# Fitting a nanobody to the surface of HVA1

Let us begin with the surface that the nanobody covered. On the putative primary metabolism protein HVA1, from Cryptococcaceae, the end of a helix ran into a short loop beside several strands. This patch offered exposed backbone, hydrophobic side chains and charges of both signs. Every structure and outcome here came from computer prediction, with nothing measured in an experiment.

The target sequence: MSVQDKQGQNINVGDTVYTPYRGGKHEGQVADIVTTKEEAAEKGVKNPPKVLFTDQNNKDVAHNPGTLTDLDKQK

The starting nanobody: QVQLAESGGGLVQPGGSLRLSCSASGGISSFLRMGWYRQAPGKQRELVASISSIGGGRTNYADSVKGRFTISRDNVEKRVYLEMNNLKPEDTAVYYCNAKDDEDEYWGQGTQVTVSS

Modelled complex:
């Protein structure tokens, strides 16, 4: 099952994704994508679907796909 | 409600070893990241080691413990371990288990590690 970023682009494991925040951005390479409650529970996240990555500050994060921009899908 | 329980602390001589264990209970199946922090009297709490569920279990260590401490995780048993080798007096502290899911962070009560000759 695929998930799409805020621009409707399919997000793949390994893609660089980002989301803006105050004063900067959270950016990282997608490590996992979870789409079912079973998958989410195994990874320690809630309310799938979620895209999981480690950001530039070495923080593990889980974001709804629709809040992300997939930088590898910018053409 | 998630509860974390530490074990394995104690008194040990310099150069010795200890293995800390932390178990989680309370209906949670897994965590996004688990780890260990420590706090010595009069000092700020600091990260010792952490391990992630992301990317096959990425680890992070404080510089002061690299090569001496090893963190590992048992996803089946919902446990995290800290193997501490070549212990030094400066490792003396209360060690706290920490766990995070994507919304919440949880802390144990702490276990004392004392390294003294």

Residues are numbered sequentially along each chain, without an antibody numbering scheme. At the start, the binder's CDR1 and CDR2 loops met the target's helix end and the strands around D60, while CDR3 lay along target G44, V45 and K46.

## D to L at position 101

Changing binder D101 to L, in CDR3, improved the modelled interface. The aspartate had formed a salt bridge with target K46, whereas leucine rested against G44 and K46. Binder L32 also gained contact with target V45, while binder E103 let go of K46 and N47. Nonpolar contact here seemed to be worth more than the lost charge pairs, and this mutant became the best design so far.

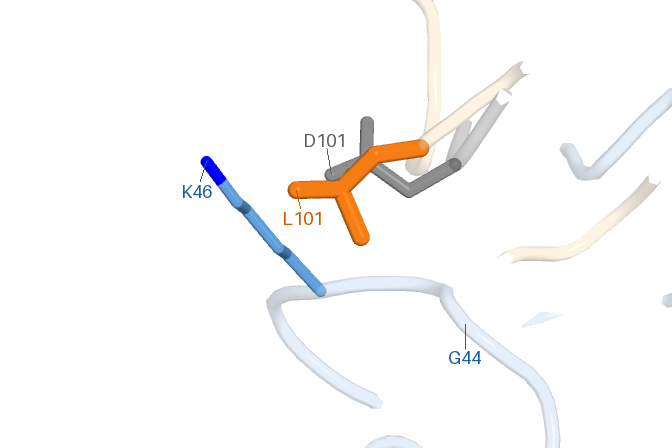
D to L at position 101 beside target G44 and K46, with the old side chain gray, the new one orange and target residues blue. Here and below, any dashes link polar atoms that lie close in one sampled model; the text goes by what most predictions agree on, which may be fewer bonds.

## L to Y at position 32

Tyrosine in place of binder L32, in CDR1, was strongly disfavored by the calculation. Leucine had touched target V45 and D60, but the mutant could not be placed reliably. Perhaps the site could not accommodate a long ring with a polar tip. Leucine stayed.

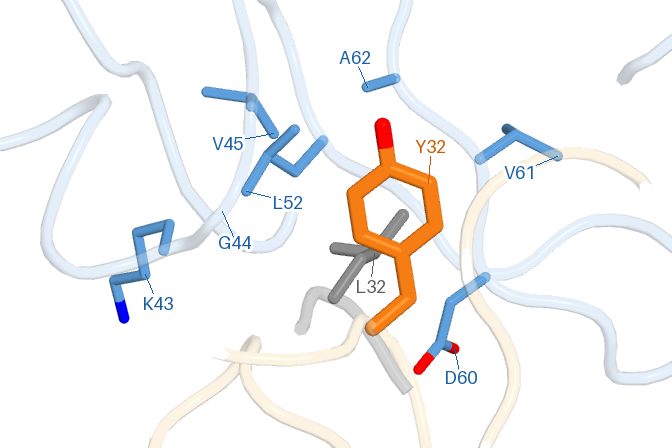
L to Y at position 32, with target V45, L52 and D60.

## S to Q at position 29 and I to V at position 54

Together, these mutations made the nanobody more likely to bind, by the model. In CDR1, S29 had only grazed target A41, while glutamine lay against both A41 and E42. In CDR2, the smaller valine kept isoleucine's contacts with target L52, F53 and D60, and binder R58 gained contact with target T54. Neither mutation was tested alone, and both were carried forward.

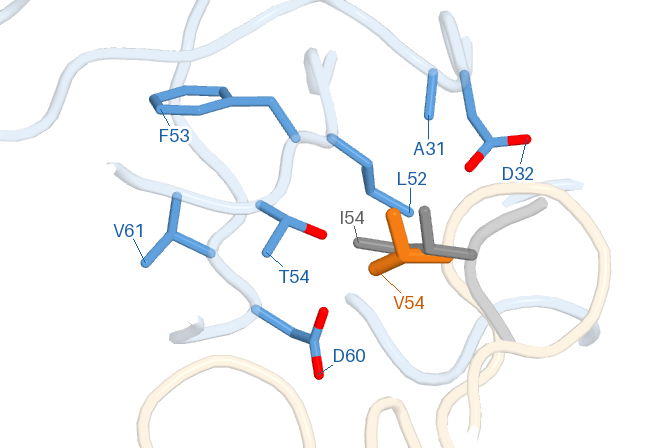
I to V at position 54, with target L52, F53 and D60.

## L to P at position 101

With proline replacing binder L101, the modelled interface deteriorated sharply. The contacts with target G44 and K46 disappeared from this position, and the nanobody shifted. CDR1 gained contacts with target G44, D60 and V61 but lost others at A41 and E42. Proline's rigid ring may have reshaped CDR3, and the mutation was dropped.

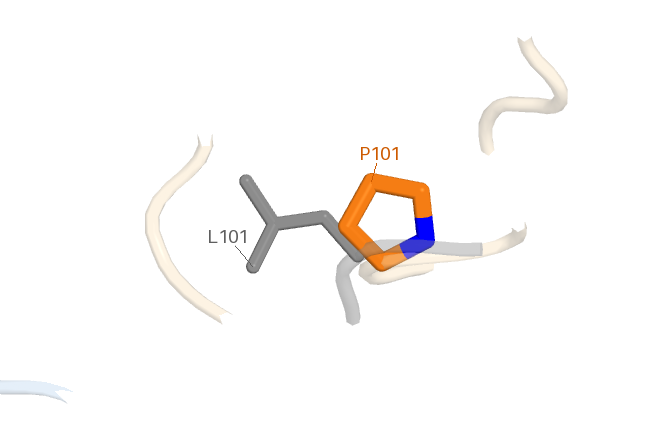
L to P at position 101, with the old binder laid onto the new pose and no target residue close enough to draw.

## L to G at position 32

Reducing binder L32 to glycine was predicted to be very harmful. Leucine had by now settled against target V45 and L52, and without it no dependable arrangement emerged. That hydrophobic patch probably needed a side chain to cover it.

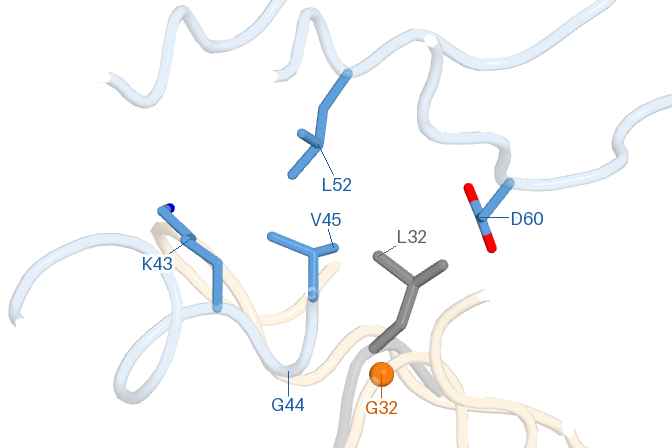
L to G at position 32, overlaid on the earlier pose near target V45 and L52.

## V to D at position 54 and D to F at position 102

The model rated this double mutant far less likely to bind. Binder V54 had touched target L52, F53 and D60, while D102, in CDR3, had hydrogen-bonded to the target loop's backbone and paired with K50. The mutant's placement was uncertain. Putting an acid near target D60, losing the salt bridge, or both could have been responsible.

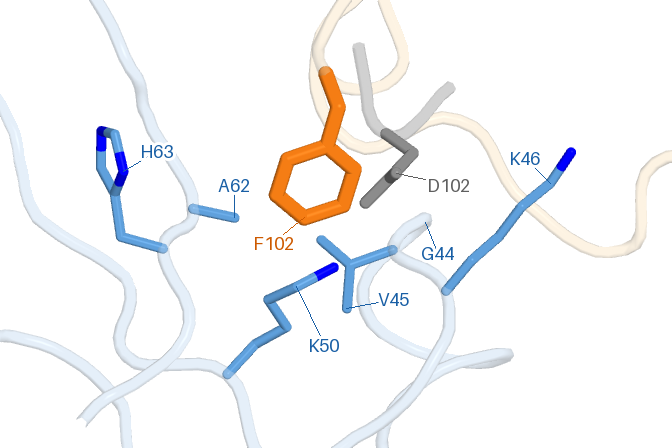
D to F at position 102, overlaid on the earlier pose near target G44, K46 and K50.

## S to N at position 30 and L to F at position 32

The calculation favored this pair of CDR1 mutations. Asparagine kept serine's hydrogen bond to the backbone of target E42. Phenylalanine retained leucine's contacts with target V45 and L52 and extended to G44, D60, V61 and A62. Elsewhere, binder R58 gained contact with D60, while V54 lost target F53 and L101 lost target K46.

A flat ring spanning loop and strands was a plausible source of the gain, although its effect was not separated from that of N30. The mutant became the best design so far.

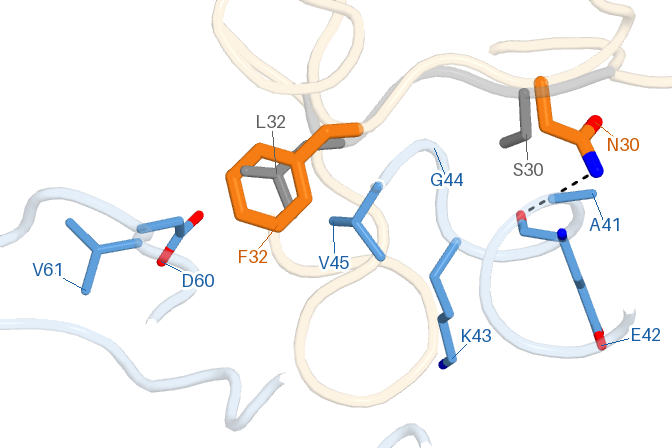
S to N at position 30 and L to F at position 32, with target E42, V45 and D60.

## D to S at position 102

Serine at binder position 102 was predicted to be harmful. It preserved the main-chain hydrogen bond with target G44 and still touched K46, but lost the K50 salt bridge, the bond to K46's backbone and the contact with V45. A new salt bridge from binder D104 to K46 apparently did not compensate, and D102 was retained.

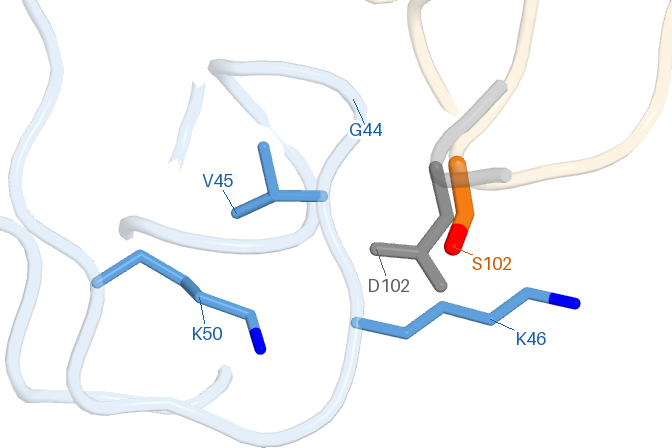
D to S at position 102, with target G44, V45, K46 and K50.

## N to S at position 30 and F to Q at position 32

These two mutations left the nanobody much less likely to bind, by the model. Binder N30 had held target E42 and F32 had covered the hydrophobic patch, but now no convincing complex formed. Serine at 30 had been compatible with earlier poses, so suspicion fell on the polar glutamine, a poor partner for target V45 and L52.

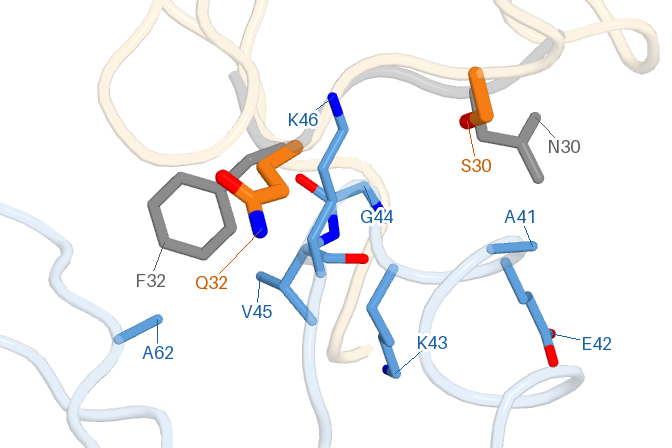
N to S at position 30 and F to Q at position 32, overlaid on the earlier pose near target E42 and V45.

## I to E at position 28 and D to V at position 102

This combination was heavily disfavored by the calculation. Binder I28, in CDR1, had made no lasting contact, whereas D102 had engaged the target loop and K50. The mutant had no trustworthy pose. Valine's inability to form a salt bridge was the simpler explanation, though the new glutamate may have contributed.

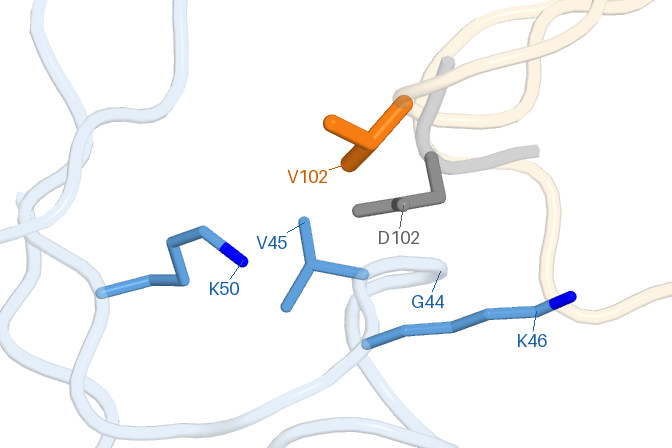
D to V at position 102, overlaid on the earlier pose near target K46 and K50.

## D to K at position 102 and D to N at position 104

When both CDR3 aspartates were replaced, the modelled interface deteriorated severely. Binder D102 had paired with target K50, while D104 had only brushed K46. No reliable placement remained. Removing two acids and adding a lysine near two target lysines plausibly turned attraction into repulsion.

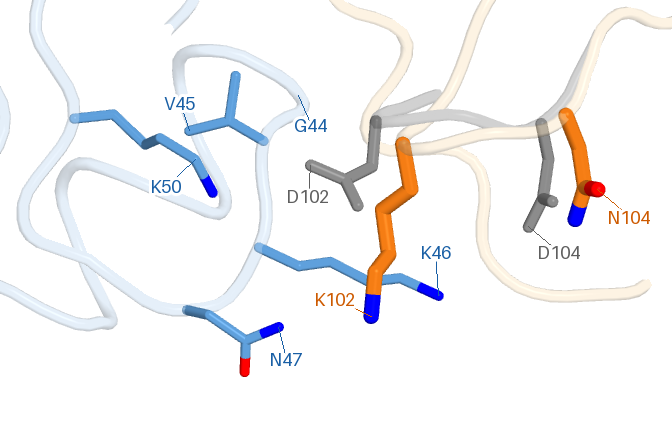
D to K at position 102 and D to N at position 104, overlaid on the earlier pose near target K46 and K50.

## S to D at position 53 and V to K at position 54

Two charged residues in CDR2 were predicted to do considerable harm. Binder S53 had hydrogen-bonded to target K43, and V54 had leaned on L52 and D60. The mutant's contacts could not be assigned with confidence. Burying either charge may have been costly, even with target K43 and D60 nearby as possible partners.

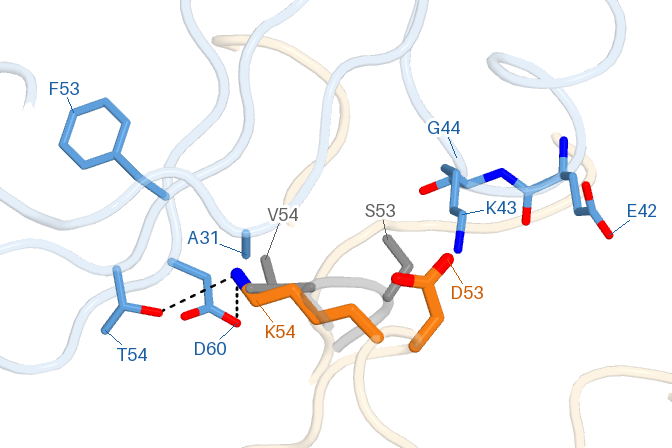
S to D at position 53 and V to K at position 54, with target K43, F53 and D60.

## D to W at position 102

Tryptophan at binder position 102 made binding far less likely in the model. Aspartate's links to target K46 and K50 gave way to an unresolved complex. Serine had also removed the charge, at a smaller cost, which suggested that bulk added a penalty of its own.

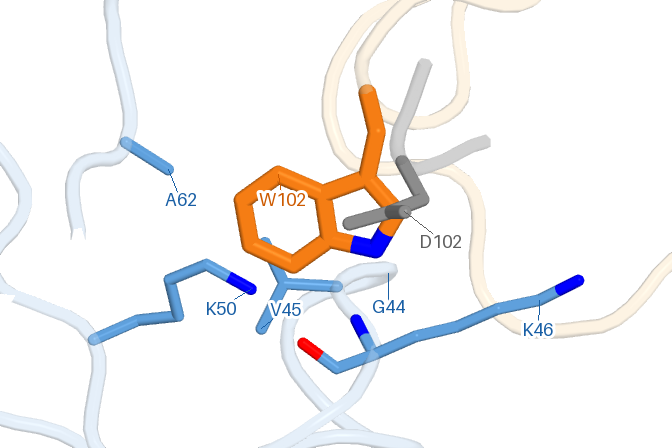
D to W at position 102, overlaid on the earlier pose near target V45, K46 and K50.

## L to S at position 101

The calculation disfavored serine in place of binder L101. Leucine had rested on target G44, whereas serine only skimmed G44 and K46. The main-chain hydrogen bond with G44 passed from binder D102 to F32, and V54 lost target L52, although D104 gained a salt bridge to K46. Leucine, which was kept, may have helped to seat its neighbors.

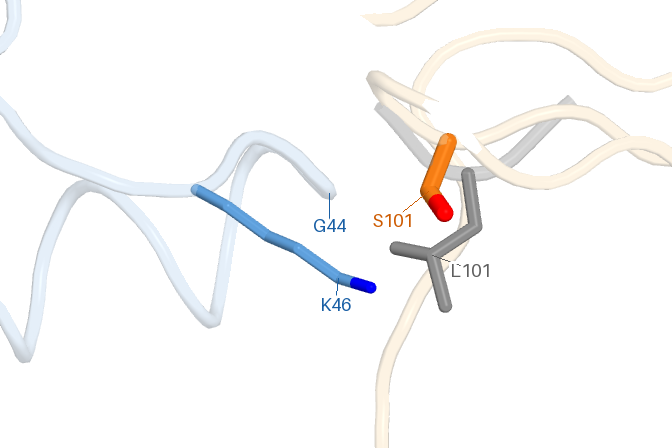
L to S at position 101, with target G44 and K46.

## F to W at position 32

Enlarging binder F32 to tryptophan caused a steep decline in the modelled interface. Phenylalanine had fitted between the target loop and the strand from D60 to A62, but the mutant found no settled position. Taken with the tyrosine result, this suggested room for a phenyl ring and little more.

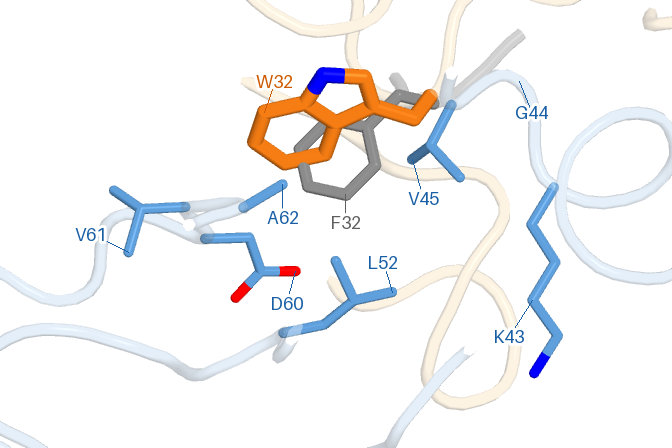
F to W at position 32, with target V45, L52, D60 and A62.

## F to Q at position 31 and S to E at position 53

This pair was predicted to be highly damaging. Binder F31, in CDR1, had made only glancing contact with target K43 and G44, while S53 had hydrogen-bonded to K43. The mutant could not be positioned with confidence. Glutamate may have crowded the helix end, or F31 may have supported its own loop, but the contacts did not decide the matter.

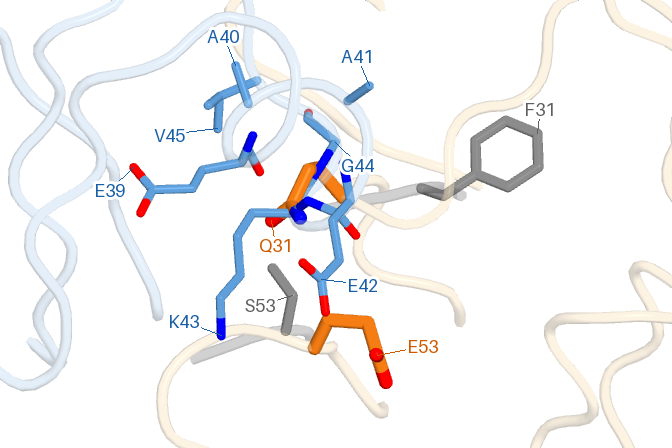
F to Q at position 31 and S to E at position 53, overlaid on the earlier pose near target E42, K43 and G44.

## S to I at position 52 and L to P at position 101

By the model, this mutant was much less likely to bind. Binder S52, in CDR2, had hydrogen-bonded to target D60, and L101 had touched G44. No credible pose replaced that arrangement. Proline had already been very harmful in an earlier prediction, so the cost of losing serine's hydroxyl remained unknown.

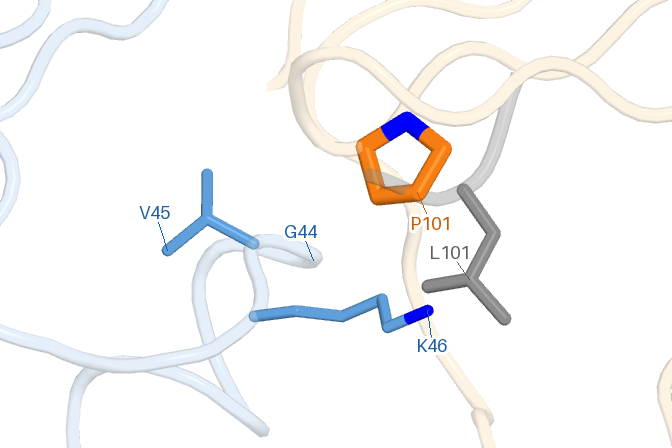
L to P at position 101, with target G44, V45 and K46.

## S to A at position 53

Alanine at binder position 53 was predicted to be harmless, leaving the design about level. It lost serine's side-chain hydrogen bond to the backbone of target K43 but kept its own backbone bond and close contact with that residue. The hydroxyl therefore seemed dispensable. With no clear gain, serine stayed.

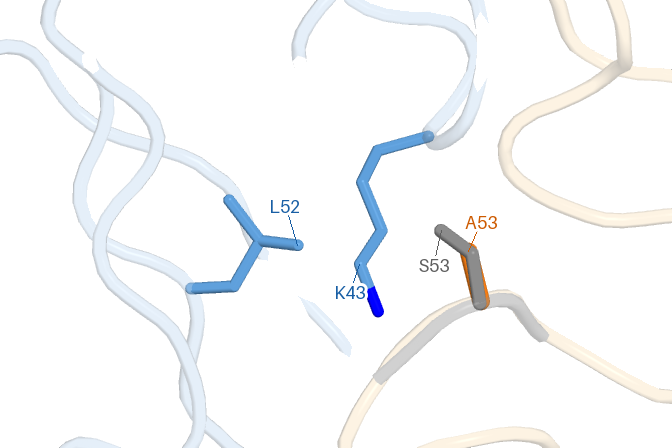
S to A at position 53, with target K43 and L52.

## What the predictions favored on HVA1

The best design overall carried S to Q at position 29, S to N at 30, L to F at 32, I to V at 54 and D to L at 101. The calculation favored it greatly over the start, although confidence in its interface was only moderate.

Its sequence: QVQLAESGGGLVQPGGSLRLSCSASGGIQNFFRMGWYRQAPGKQRELVASISSVGGGRTNYADSVKGRFTISRDNVEKRVYLEMNNLKPEDTAVYYCNAKLDEDEYWGQGTQVTVSS

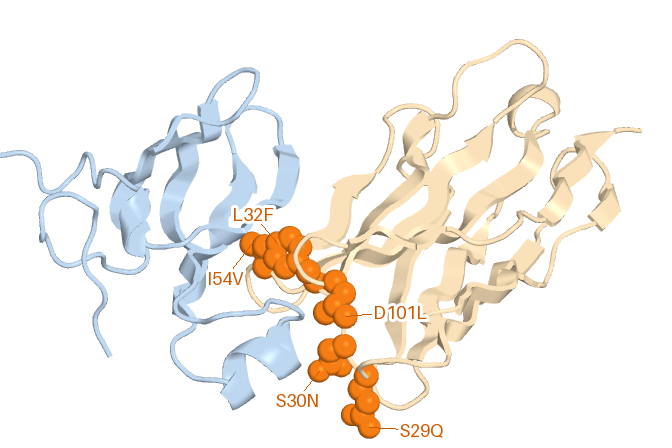
The whole final complex, with the target pale blue, the binder pale orange and side chains that differ from the start as orange spheres.

So what should we take away? The predictions pointed most clearly to two binder positions. At 32, they favored a hydrophobic side chain over target V45 and L52, with phenylalanine in the best design, and went against glycine, tyrosine, tryptophan and probably glutamine. At 102, they favored aspartate, which reached both the loop backbone and target K50. Every mutant that replaced it fared worse.

Around those anchors, the model preferred leucine at 101, against target G44, to aspartate, serine or proline. It accepted a small serine or alanine at 53, beside K43, and a branched nonpolar residue at 54, against L52, while double mutants that put charges at either position did poorly. Binder N30, S52, R58 and N60 added hydrogen bonds whose individual worth was not isolated.

For this surface, then, the predictions favored a snug hydrophobic center, an acid facing the target's lysines and a small residue at the helix end, with no extra bulk at either anchor.